# Side-chain swaps in a minibinder for a cyanobacterial PIN domain protein

The target was a PIN domain-containing protein from Cyanophyceae.

Target sequence: MTENKAVKIIIDTNLWISFLIGKELKDLKKLLVAEKILVVISEQILEEITLVTQRPKLQKYFPSNKVDELIQLLRTIGVFINITSEVFICRDAKDNYLLALAKDSDANFLVTGDEDLLVITKFENTEIVTYKELLHKL

Starting binder sequence: QTFDEIKREYLSILREHGELDLVSLFEDTFNHFADLANGDSEDGEEALEELIEPLAMFRDIVEEIINQ

Computed backbone of the complex, before any changes:
């Protein structure tokens, strides 16, 4: 198992939170353990997952033990990148920092449900895809 | 009522009540689960099952906002 076989991906914060609602984490963990994917993270992504899931209207749907388990997993096996590039393509600062992360990590894919990102299609060497599209490309 | 109609209705309610922080999450999450549901099972019962839990959660949140 070499770095050339693992696909380097960035998962958008809202998509991580969607995975806590759905059933995708079980299969994603299998891909991580099999070293089929490498997940790129930054401190901003981890902080945002925590912040959003702790909002009063949302917190009862996101038990803290489940959120903490995800955060611990990502800190343990994620590829941590400190963002240094600046990107100013999107209106939303969050989207621009995801593109900066893609550039700094040379990720193969940025995985998102955000239409504002998806319409870009590709940024630098990073393809911007839905989770379903990612699964078809693995 | 189609999933696109439900999405538009909930996003409209969120905006109307000043819950702008939730709009991005709802929209992106709705798009994600709708995309999963559209595969080979678009016309099947499996497609609807992918949406059951997310829709229940969104409905609960929207009802709570309206009833505040």
């Amino acid at each position: 198992m070499t770095e050339n076989k693992a696909v380097k991906i960035i998962i958008d914060t809202n998509l991580w939170i969607s995975f806590l609602i759905g059933k995708e984490l079980k299969d994603l963990k299998k891909l991580l353990v099999a070293e089929k994917i490498l997940v790129v993270i930054s401190e901003q992504i981890l902080e945002e997952i925590t912040l959003v899931t702790q909002r009063p209207k949302l917190q009862k749907y996101f038990p803290s033990n489940k959120v903490d388990e995800l955060i611990q997993l990502l800190r343990t096996i994620g590829v941590f990148i400190n963002i240094t590039s600046e990107v100013f393509i999107c209106r939303d600062a969050k989207d621009n920092y995801l593109l900066a992360l893609a550039k700094d990590s040379d990720a193969n894919f940025l995985v998102t449900g955000d239409e504002d990102l998806l319409v870009i299609t590709k940024f630098e060497n990073t393809e911007i895809v839905t989770y379903k599209e990612l699964l078809h490309k693995l | 009522q189609t999933f696109d109609e439900i999405k538009r209705e909930y996003l409209s309610i969120l905006r109307e009540h000043g819950e702008l922080d939730l709009v991005s999450l709802f929209e992106d999450t709705f798009n994600h689960f709708a995309d999963l549901a559209n595969g080979d099972s678009e016309d099947g019962e499996e497609a609807l099952e992918e949406l059951i839990e997310p829709l229940a959660m969104f409905r609960d949140i929207v009802e709570e906002i309206i009833n505040q």

All structures and binding outcomes described here were predicted by computer, not measured.

## 1. Ser24Pro/Phe33Asp

In the starting binder, which served as the first reference, Ser24 hydrogen-bonded to target Asn14, and Phe33 lay against target Ser18, Ile21 and Gly22. With Ser24Pro/Phe33Asp, predicted affinity fell sharply.

Pro24 only grazed Asn14, and Asp33 gave up the ring's contacts while placing a negative charge near target Glu24. Repulsion, lost packing and a proline within a helix could all have contributed.

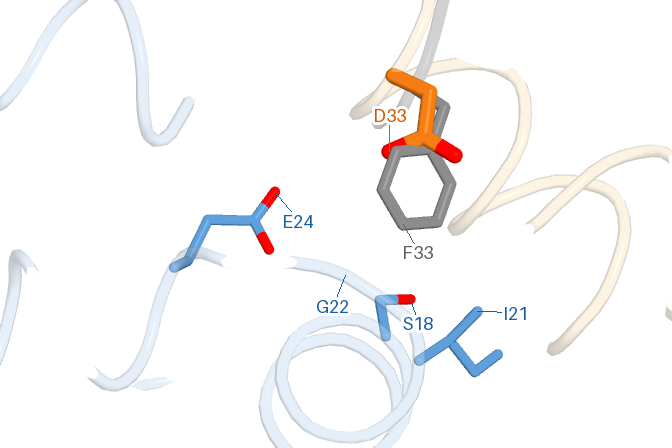
Phe33Asp with target Ser18, Ile21, Gly22 and Glu24, showing the old side chain in gray, the new in orange and target residues in blue. Throughout, dashed lines are the polar contacts of just the one model drawn; a bond that most other predictions lack is treated as absent in the text.

## 2. Leu22Ile/His32Lys

Binder Leu22 touched target Leu58. His32, on the second helix, nestled among target Leu15, Ser18, Phe19, Glu24 and Tyr131 and hydrogen-bonded to Glu24. The pair of swaps was predicted to hinder binding severely.

Ile22 kept Leu58 and added target Lys57. Lys32 formed a salt bridge with Glu24 and hydrogen bonds to Ser18, but lost Tyr131 and displaced binder Thr29 as Ser18's bonding partner. A flexible chain may have filled this partly aromatic site less well than a flat ring.

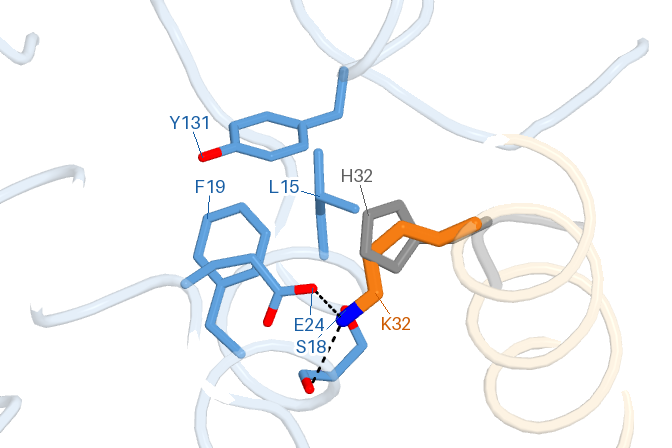
His32Lys with target Leu15, Ser18, Phe19, Glu24 and Tyr131.

## 3. Asp4Tyr/Pro54Ala

Binder Asp4 had no lasting contact with the target, while Pro54, in the third helix, rested on target Ile21. The mutant was predicted to bind about as well as the reference, and was not kept.

Tyr4 also stayed clear of the target, and Ala54 scarcely reached Ile21. The proline's contact appeared dispensable.

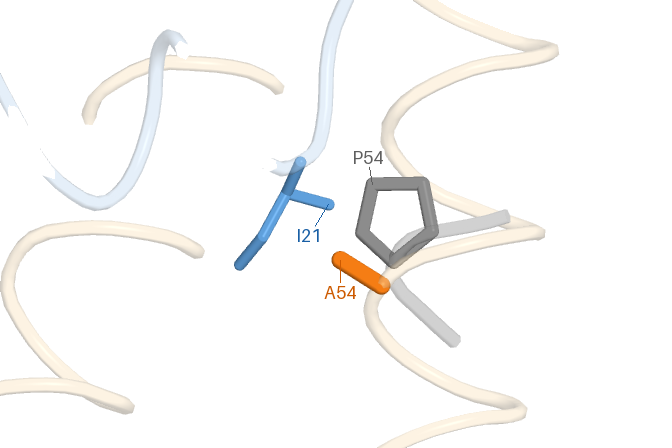
Pro54Ala with target Ile21.

## 4. Glu19Trp/Asp35Trp

Glu19, in a binder loop, formed a salt bridge with target Lys57. Asp35 hydrogen-bonded to target Thr130 and, through a backbone interaction, to Lys132. Against the reference, Glu19Trp/Asp35Trp lost on predicted binding.

Trp19 still touched Lys57, and Trp35 spread over target Gly113, Glu115, Leu118 and Thr130, but the salt bridge and both hydrogen bonds were gone. Extra bulk apparently did not make up for these polar links.

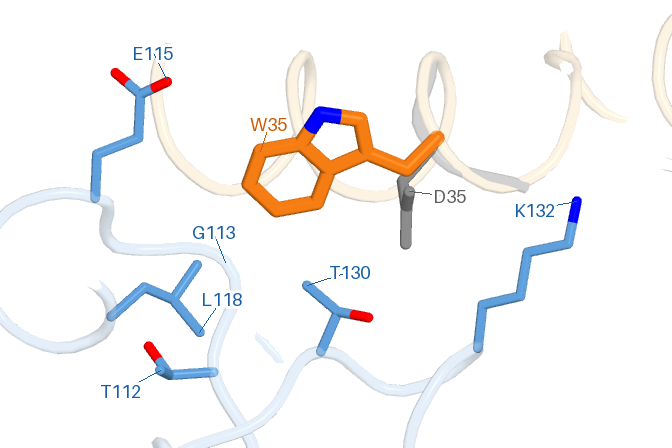
Asp35Trp with target Gly113, Glu115, Leu118, Thr130 and Lys132.

## 5. His32Arg/Glu64Asp

Binder His32 sat between target Leu15, Phe19 and Tyr131 while bonding to Glu24, and binder Glu64 only brushed target Lys60. In predicted binding, this mutant underperformed the reference by a wide margin.

Asp64 remained peripheral. Arg32, like lysine, paired with Glu24 and took over the bonding to target Ser18, but it lost both Leu15 and Tyr131. This again suggested that a salt bridge could not replace the histidine's fit.

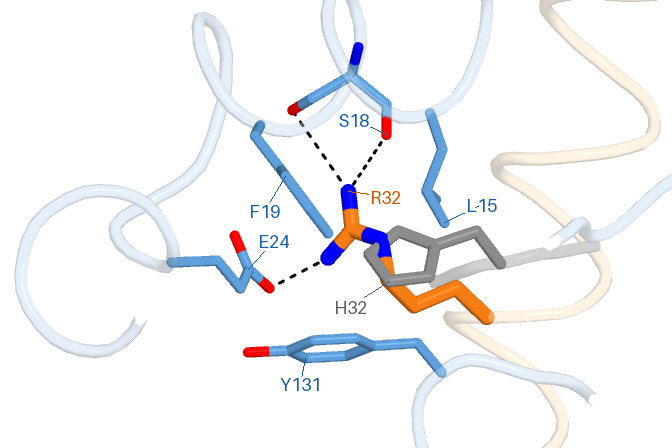
His32Arg with target Leu15, Ser18, Phe19, Glu24 and Tyr131.

## 6. Phe33Leu/Ile61Val

Binder Phe33 covered target Ser18, Ile21 and Gly22, and binder Ile61 leaned on target Tyr61. When Phe33Leu/Ile61Val was introduced, the modelled complex was weaker.

Val61 still reached Tyr61, but Leu33 found no stable partner, and binder Leu25 lost target Leu58. Both swaps preserved hydrophobic character, so reduced size or altered shape was the likelier cause.

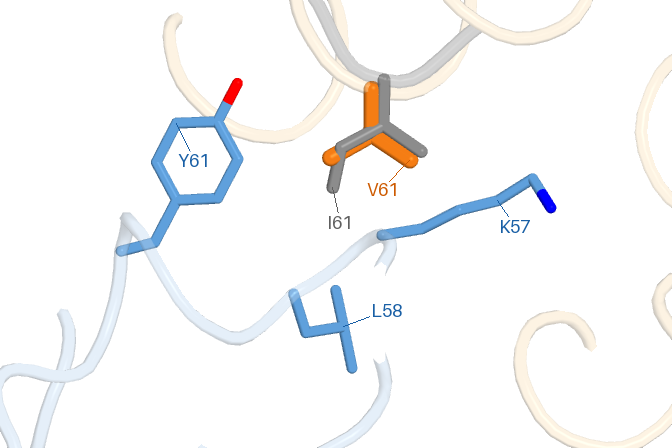
Ile61Val with target Lys57, Leu58 and Tyr61.

## 7. Leu25Asp/Asp60Ala

Binder Leu25 fitted against target Asn14, Ile17 and Leu58, whereas Asp60 only skimmed target Tyr61. With these swaps, computed affinity dropped steeply.

Ala60 was similarly marginal. Asp25 left the leucine's partners for target Val52 and a salt bridge with Arg55. Taking a hydrophobic side chain away from Ile17 and Leu58 probably cost more than the new ion pair returned.

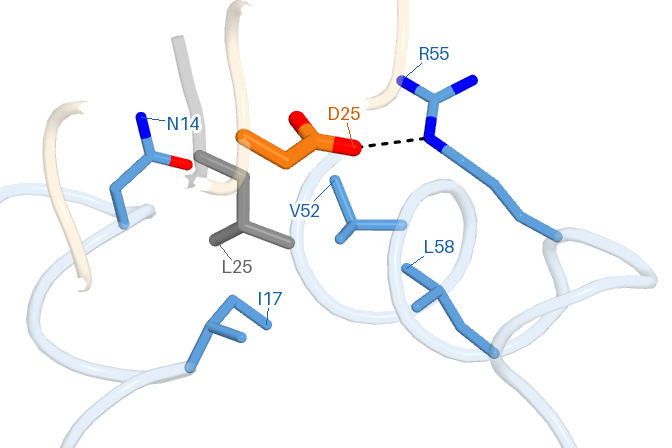
Leu25Asp with target Asn14, Ile17, Val52, Arg55 and Leu58.

## 8. Asp28Thr/Pro54Ala

Binder Asp28 hydrogen-bonded to target Asn14 and touched Gly113, but also lay close to two target carboxylates, Asp12 and Asp114. Pro54 contacted target Ile21. The two swaps were predicted to help binding, and the mutant became the reference.

Thr28 lay against target Asn14 and Leu15, without the hydrogen bond but also without the charge conflict. Ala54 again hardly met Ile21, and binder Leu36 now reached target Tyr131 and Lys132. Since Pro54Ala had been part of a neutral mutant, relief of repulsion at position 28 was the more plausible explanation, although Asp28Thr was not tested alone.

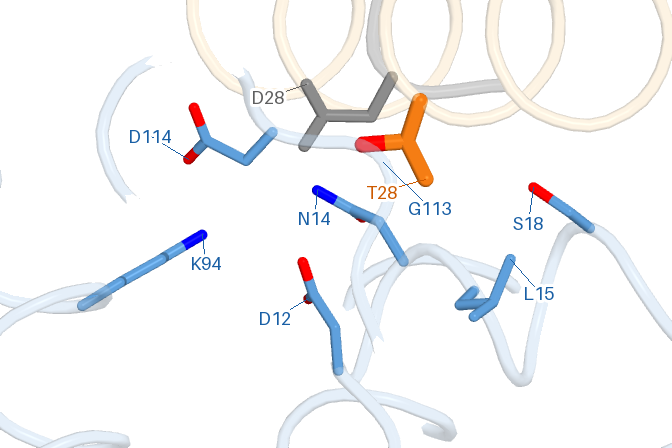
Asp28Thr with target Asp12, Asn14, Leu15, Gly113 and Asp114.

## 9. Glu19Gln/Ser24Gly

In the new reference, binder Glu19 still paired with target Lys57, while Ser24 made only glancing contact with target Asn14. The mutant was expected to be about equally able to bind, and the reference stood.

Gln19 hydrogen-bonded to target Arg55, and Gly24 made a backbone hydrogen bond with Asn14. The salt bridge thus seemed replaceable, at least when other polar contacts appeared.

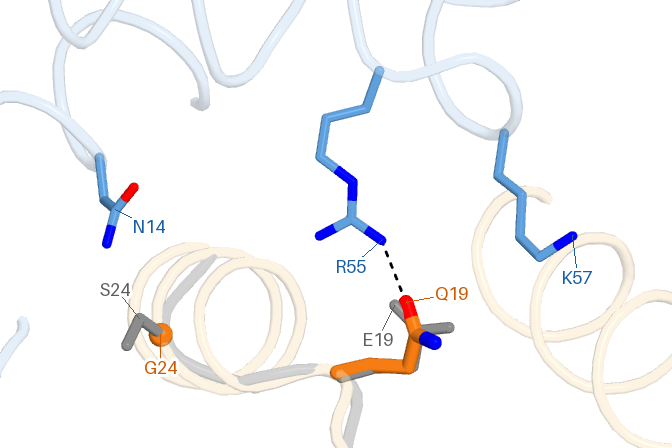
Glu19Gln/Ser24Gly with target Asn14, Arg55 and Lys57.

## 10. Phe33Met/Leu36Thr

Binder Phe33 lay over target Ile21 and Gly22, and Leu36, a helical turn away, over target Tyr131 and Lys132. The mutant was predicted to bind less well than the reference.

Met33 retained only Ile21, and Thr36 had no persistent contact. Reduced nonpolar coverage at either position could have accounted for the decline.

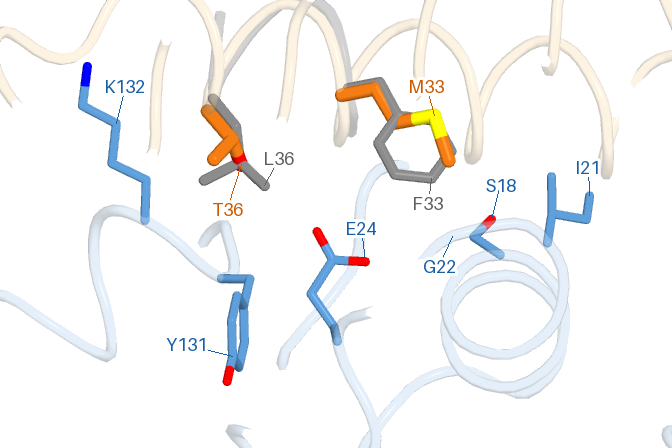
Phe33Met/Leu36Thr with target Ile21, Gly22, Tyr131 and Lys132.

## 11. Ser24Phe/Leu36Gln

Binder Ser24 sat at the fringe of target Asn14, and Leu36 touched target Tyr131 and Lys132. The mutant's predicted binding fell short of the reference's.

Phe24 reached target Asp92, an acidic partner offering little to a nonpolar ring. Gln36 hydrogen-bonded to the Lys132 backbone but, like threonine, lost Tyr131. That shared loss hinted that leucine's contact with the tyrosine was useful.

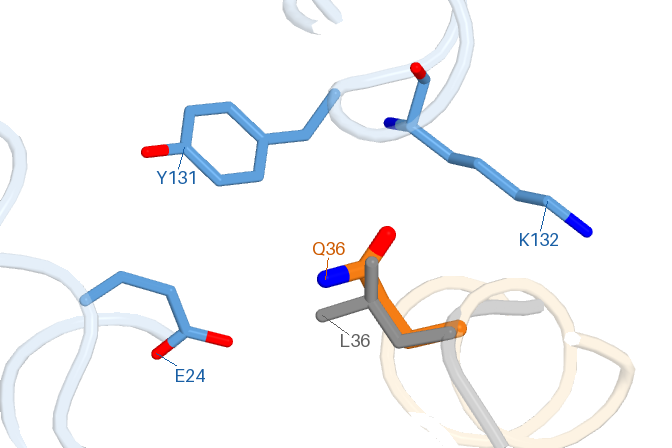
Leu36Gln with target Glu24, Tyr131 and Lys132.

## 12. Asn38Gln/Gly39Ser

Binder Asn38 and Gly39, where the second helix ran into a loop, both just skirted target Lys132. With the swaps introduced, the modelled complex was essentially no different in strength, and the reference was retained.

Gln38 and Ser39 remained equally marginal, probably too far out for modest changes to matter.

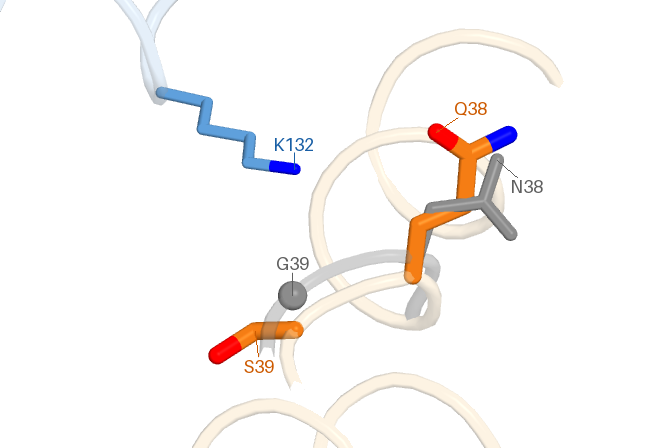
Asn38Gln/Gly39Ser with target Lys132.

## 13. Glu46Asp/Ile61Phe

Binder Glu46 lightly touched target Lys23, and Ile61 sat against target Lys57 and Tyr61. With Glu46Asp/Ile61Phe, predicted affinity fell a long way.

Asp46 changed little. Phe61 exchanged Tyr61 for target Leu58, while binder Leu25 lost Leu58 and binder Asp21 lost its packing against target Arg55. The larger ring may have crowded an already well-fitted cluster.

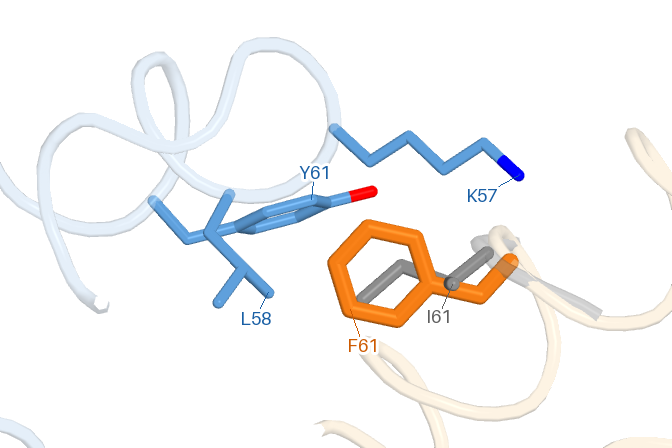
Ile61Phe with target Lys57, Leu58 and Tyr61.

## 14. Leu25Phe/Asp35Asn

Binder Leu25 contacted target Asn14, Ile17 and Leu58, and Asp35 bonded to target Thr130 and Lys132. These swaps were computed to hinder binding.

Phe25 kept the leucine's partners and added target Phe62, and Asn35 kept the aspartate's bonds, so the contacts did not explain the result. A strained ring or the loss of negative charge beside Lys132 remained possibilities.

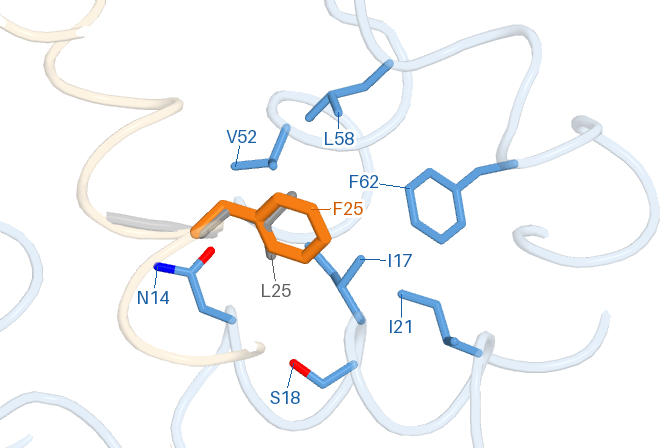
Leu25Phe with target Asn14, Ile17, Leu58 and Phe62.

## 15. Glu27Gly/Glu50Lys

Binder Glu27 had no regular partner on the target. Glu50 touched target Gly22 and hydrogen-bonded to the Lys23 backbone, but lay near the like-charged target Glu24. The mutant was predicted to be better able to bind, and it became the reference, retaining Thr28 and Ala54.

Gly27 made no lasting contact either. Lys50 stayed against Gly22 and hydrogen-bonded to the backbone of target Ile21. Removing repulsion from Glu24 was a reasonable explanation, though the charge lost at position 27 might also have helped.

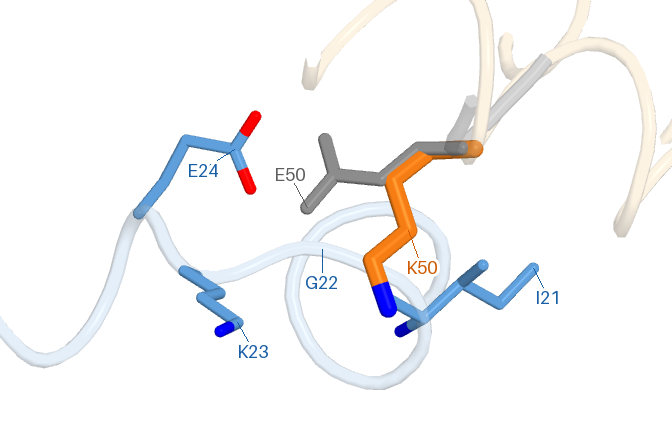
Glu50Lys with target Ile21, Gly22, Lys23 and Glu24.

## 16. Phe33Ile/Ile61Phe

Binder Phe33 still covered target Ile21 and Gly22, and Ile61 met target Tyr61. Against the updated reference, the mutant lost heavily on computed binding.

Ile33, like leucine before it, failed to hold a contact. Phe61 touched target Tyr61 and Leu58, and binder Leu25 was again parted from Leu58. Lost coverage at 33 and crowding at 61 may have compounded each other.

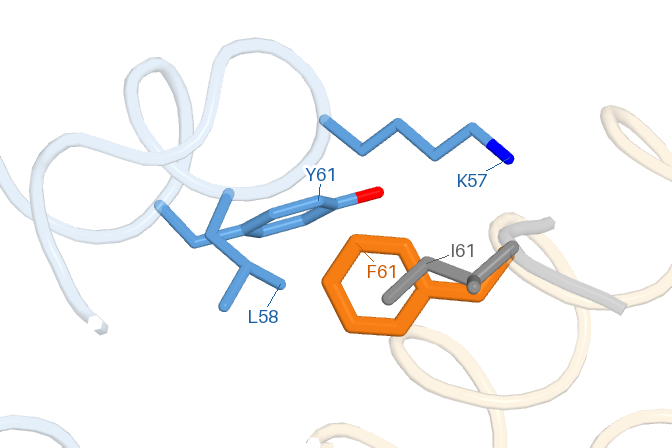
Ile61Phe with target Lys57, Leu58 and Tyr61.

## 17. Arg8Ala/Tyr10Trp

Arg8 and Tyr10, in the binder's first helix, had no sustained contact with the target. The mutant underperformed the reference in predicted binding.

Neither new residue engaged the target, although binder Asp21 lost a salt bridge with target Lys94. Direct contacts offered no explanation, and an effect on the binder's own helical packing was only a possibility.

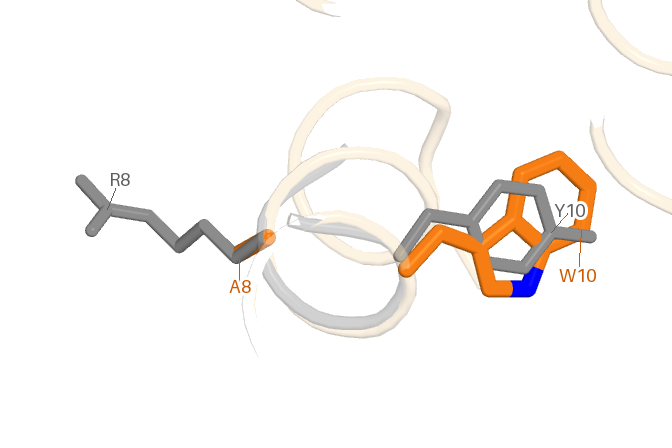
Arg8Ala/Tyr10Trp, with no target residue close enough to be drawn.

## 18. Asp21Tyr/Ile61Asn

Binder Asp21 formed salt bridges with target Arg55 and Lys94, and Ile61 rested on target Tyr61. When Asp21Tyr/Ile61Asn was introduced, the predicted complex was far weaker.

The mutant could not be placed reliably on the target, so its contacts were unknown. It had given up both an acid between two basic residues and a hydrophobic side chain beside an aromatic one, and either might have been responsible.

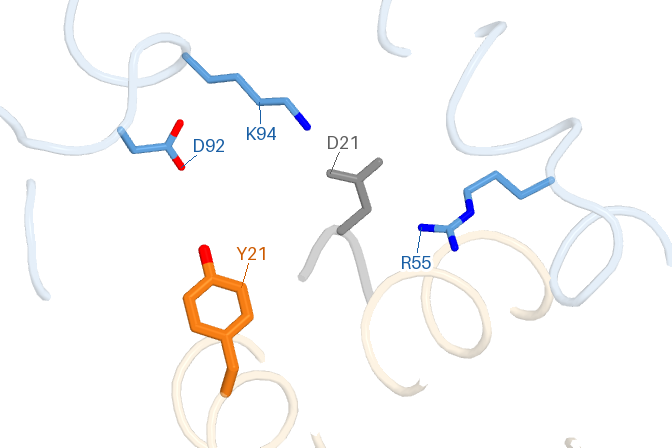
Asp21Tyr, laid onto the reference's pose, with target Arg55, Asp92 and Lys94.

## 19. His32Phe/Asp35Glu

Binder His32 lay among target Leu15, Phe19 and Tyr131 and hydrogen-bonded to Glu24, while Asp35 bonded to target Thr130 and Lys132. With His32Phe/Asp35Glu, expected affinity fell markedly.

Phe32 kept the same neighbors but could not bond to Glu24, and the longer Glu35 touched Lys132 without either hydrogen bond. The binder shifted, losing its salt bridges to target Lys57 and Lys94 and the contact of Leu25 with target Leu58. The missing hydrogen bonds may have helped to fix its orientation.

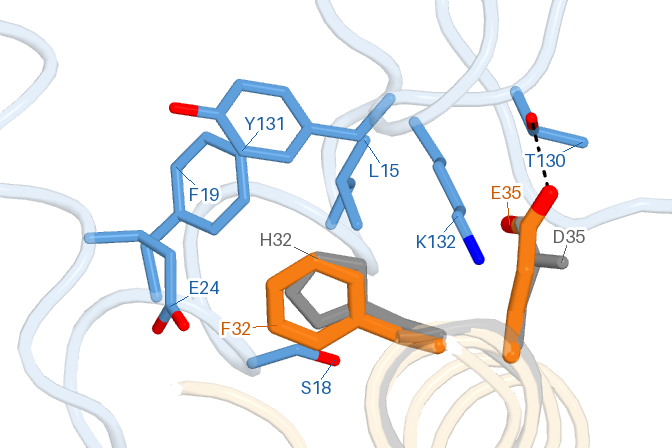
His32Phe/Asp35Glu with target Leu15, Phe19, Glu24, Thr130, Tyr131 and Lys132.

## The final binder and the target's preferences

The best design was mutant 15, which carried Glu27Gly/Asp28Thr/Glu50Lys/Pro54Ala. It was predicted to bind better than the starting binder, with a confidently modelled interface.

Final binder sequence: QTFDEIKREYLSILREHGELDLVSLFGTTFNHFADLANGDSEDGEEALEKLIEALAMFRDIVEEIINQ

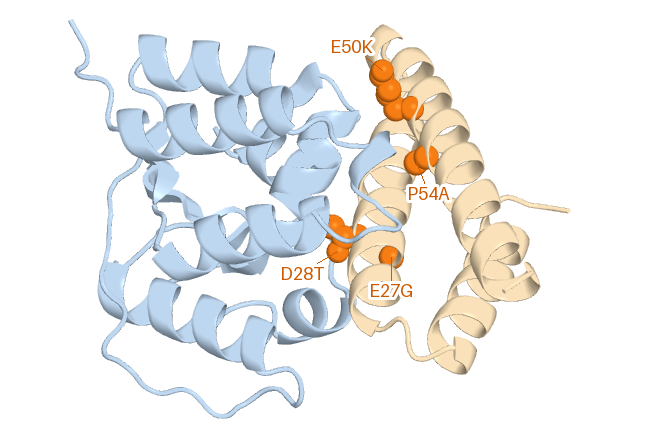
The final complex, with the target in pale blue, the binder in pale orange and side chains that differ from the start as orange spheres.

Because the swaps came in pairs, preferences at single positions remained inferences. The binder's second helix carried most of the interface. There the predictions favored Leu25 against target Ile17 and Leu58, Phe33 over target Ile21 and Gly22, and Leu36 beside target Tyr131. On the third helix, Met57, which was never varied, met target Ile21, Tyr61 and Phe62, and the medium-sized, nonpolar Ile61 was preferred next to Tyr61.

Among polar contacts, the predictions favored His32, which combined a flat ring with a hydrogen bond to target Glu24, and the short acid Asp35 at target Thr130 and Lys132. They were also consistent with keeping Asp21 between target Arg55 and Lys94. Both predicted gains came with removal of an acid facing target acids, leaving neutral Thr28 at the site by target Asp12 and Asp114, and basic Lys50 at the site by target Glu24.

The predictions disfavored carboxylates near those acidic patches, polar replacements at the hydrophobic positions, larger rings at 25 and 61, and long basic side chains at 32. Additional contacts or salt bridges brought no predicted benefit when they came at the expense of a side chain that already fitted.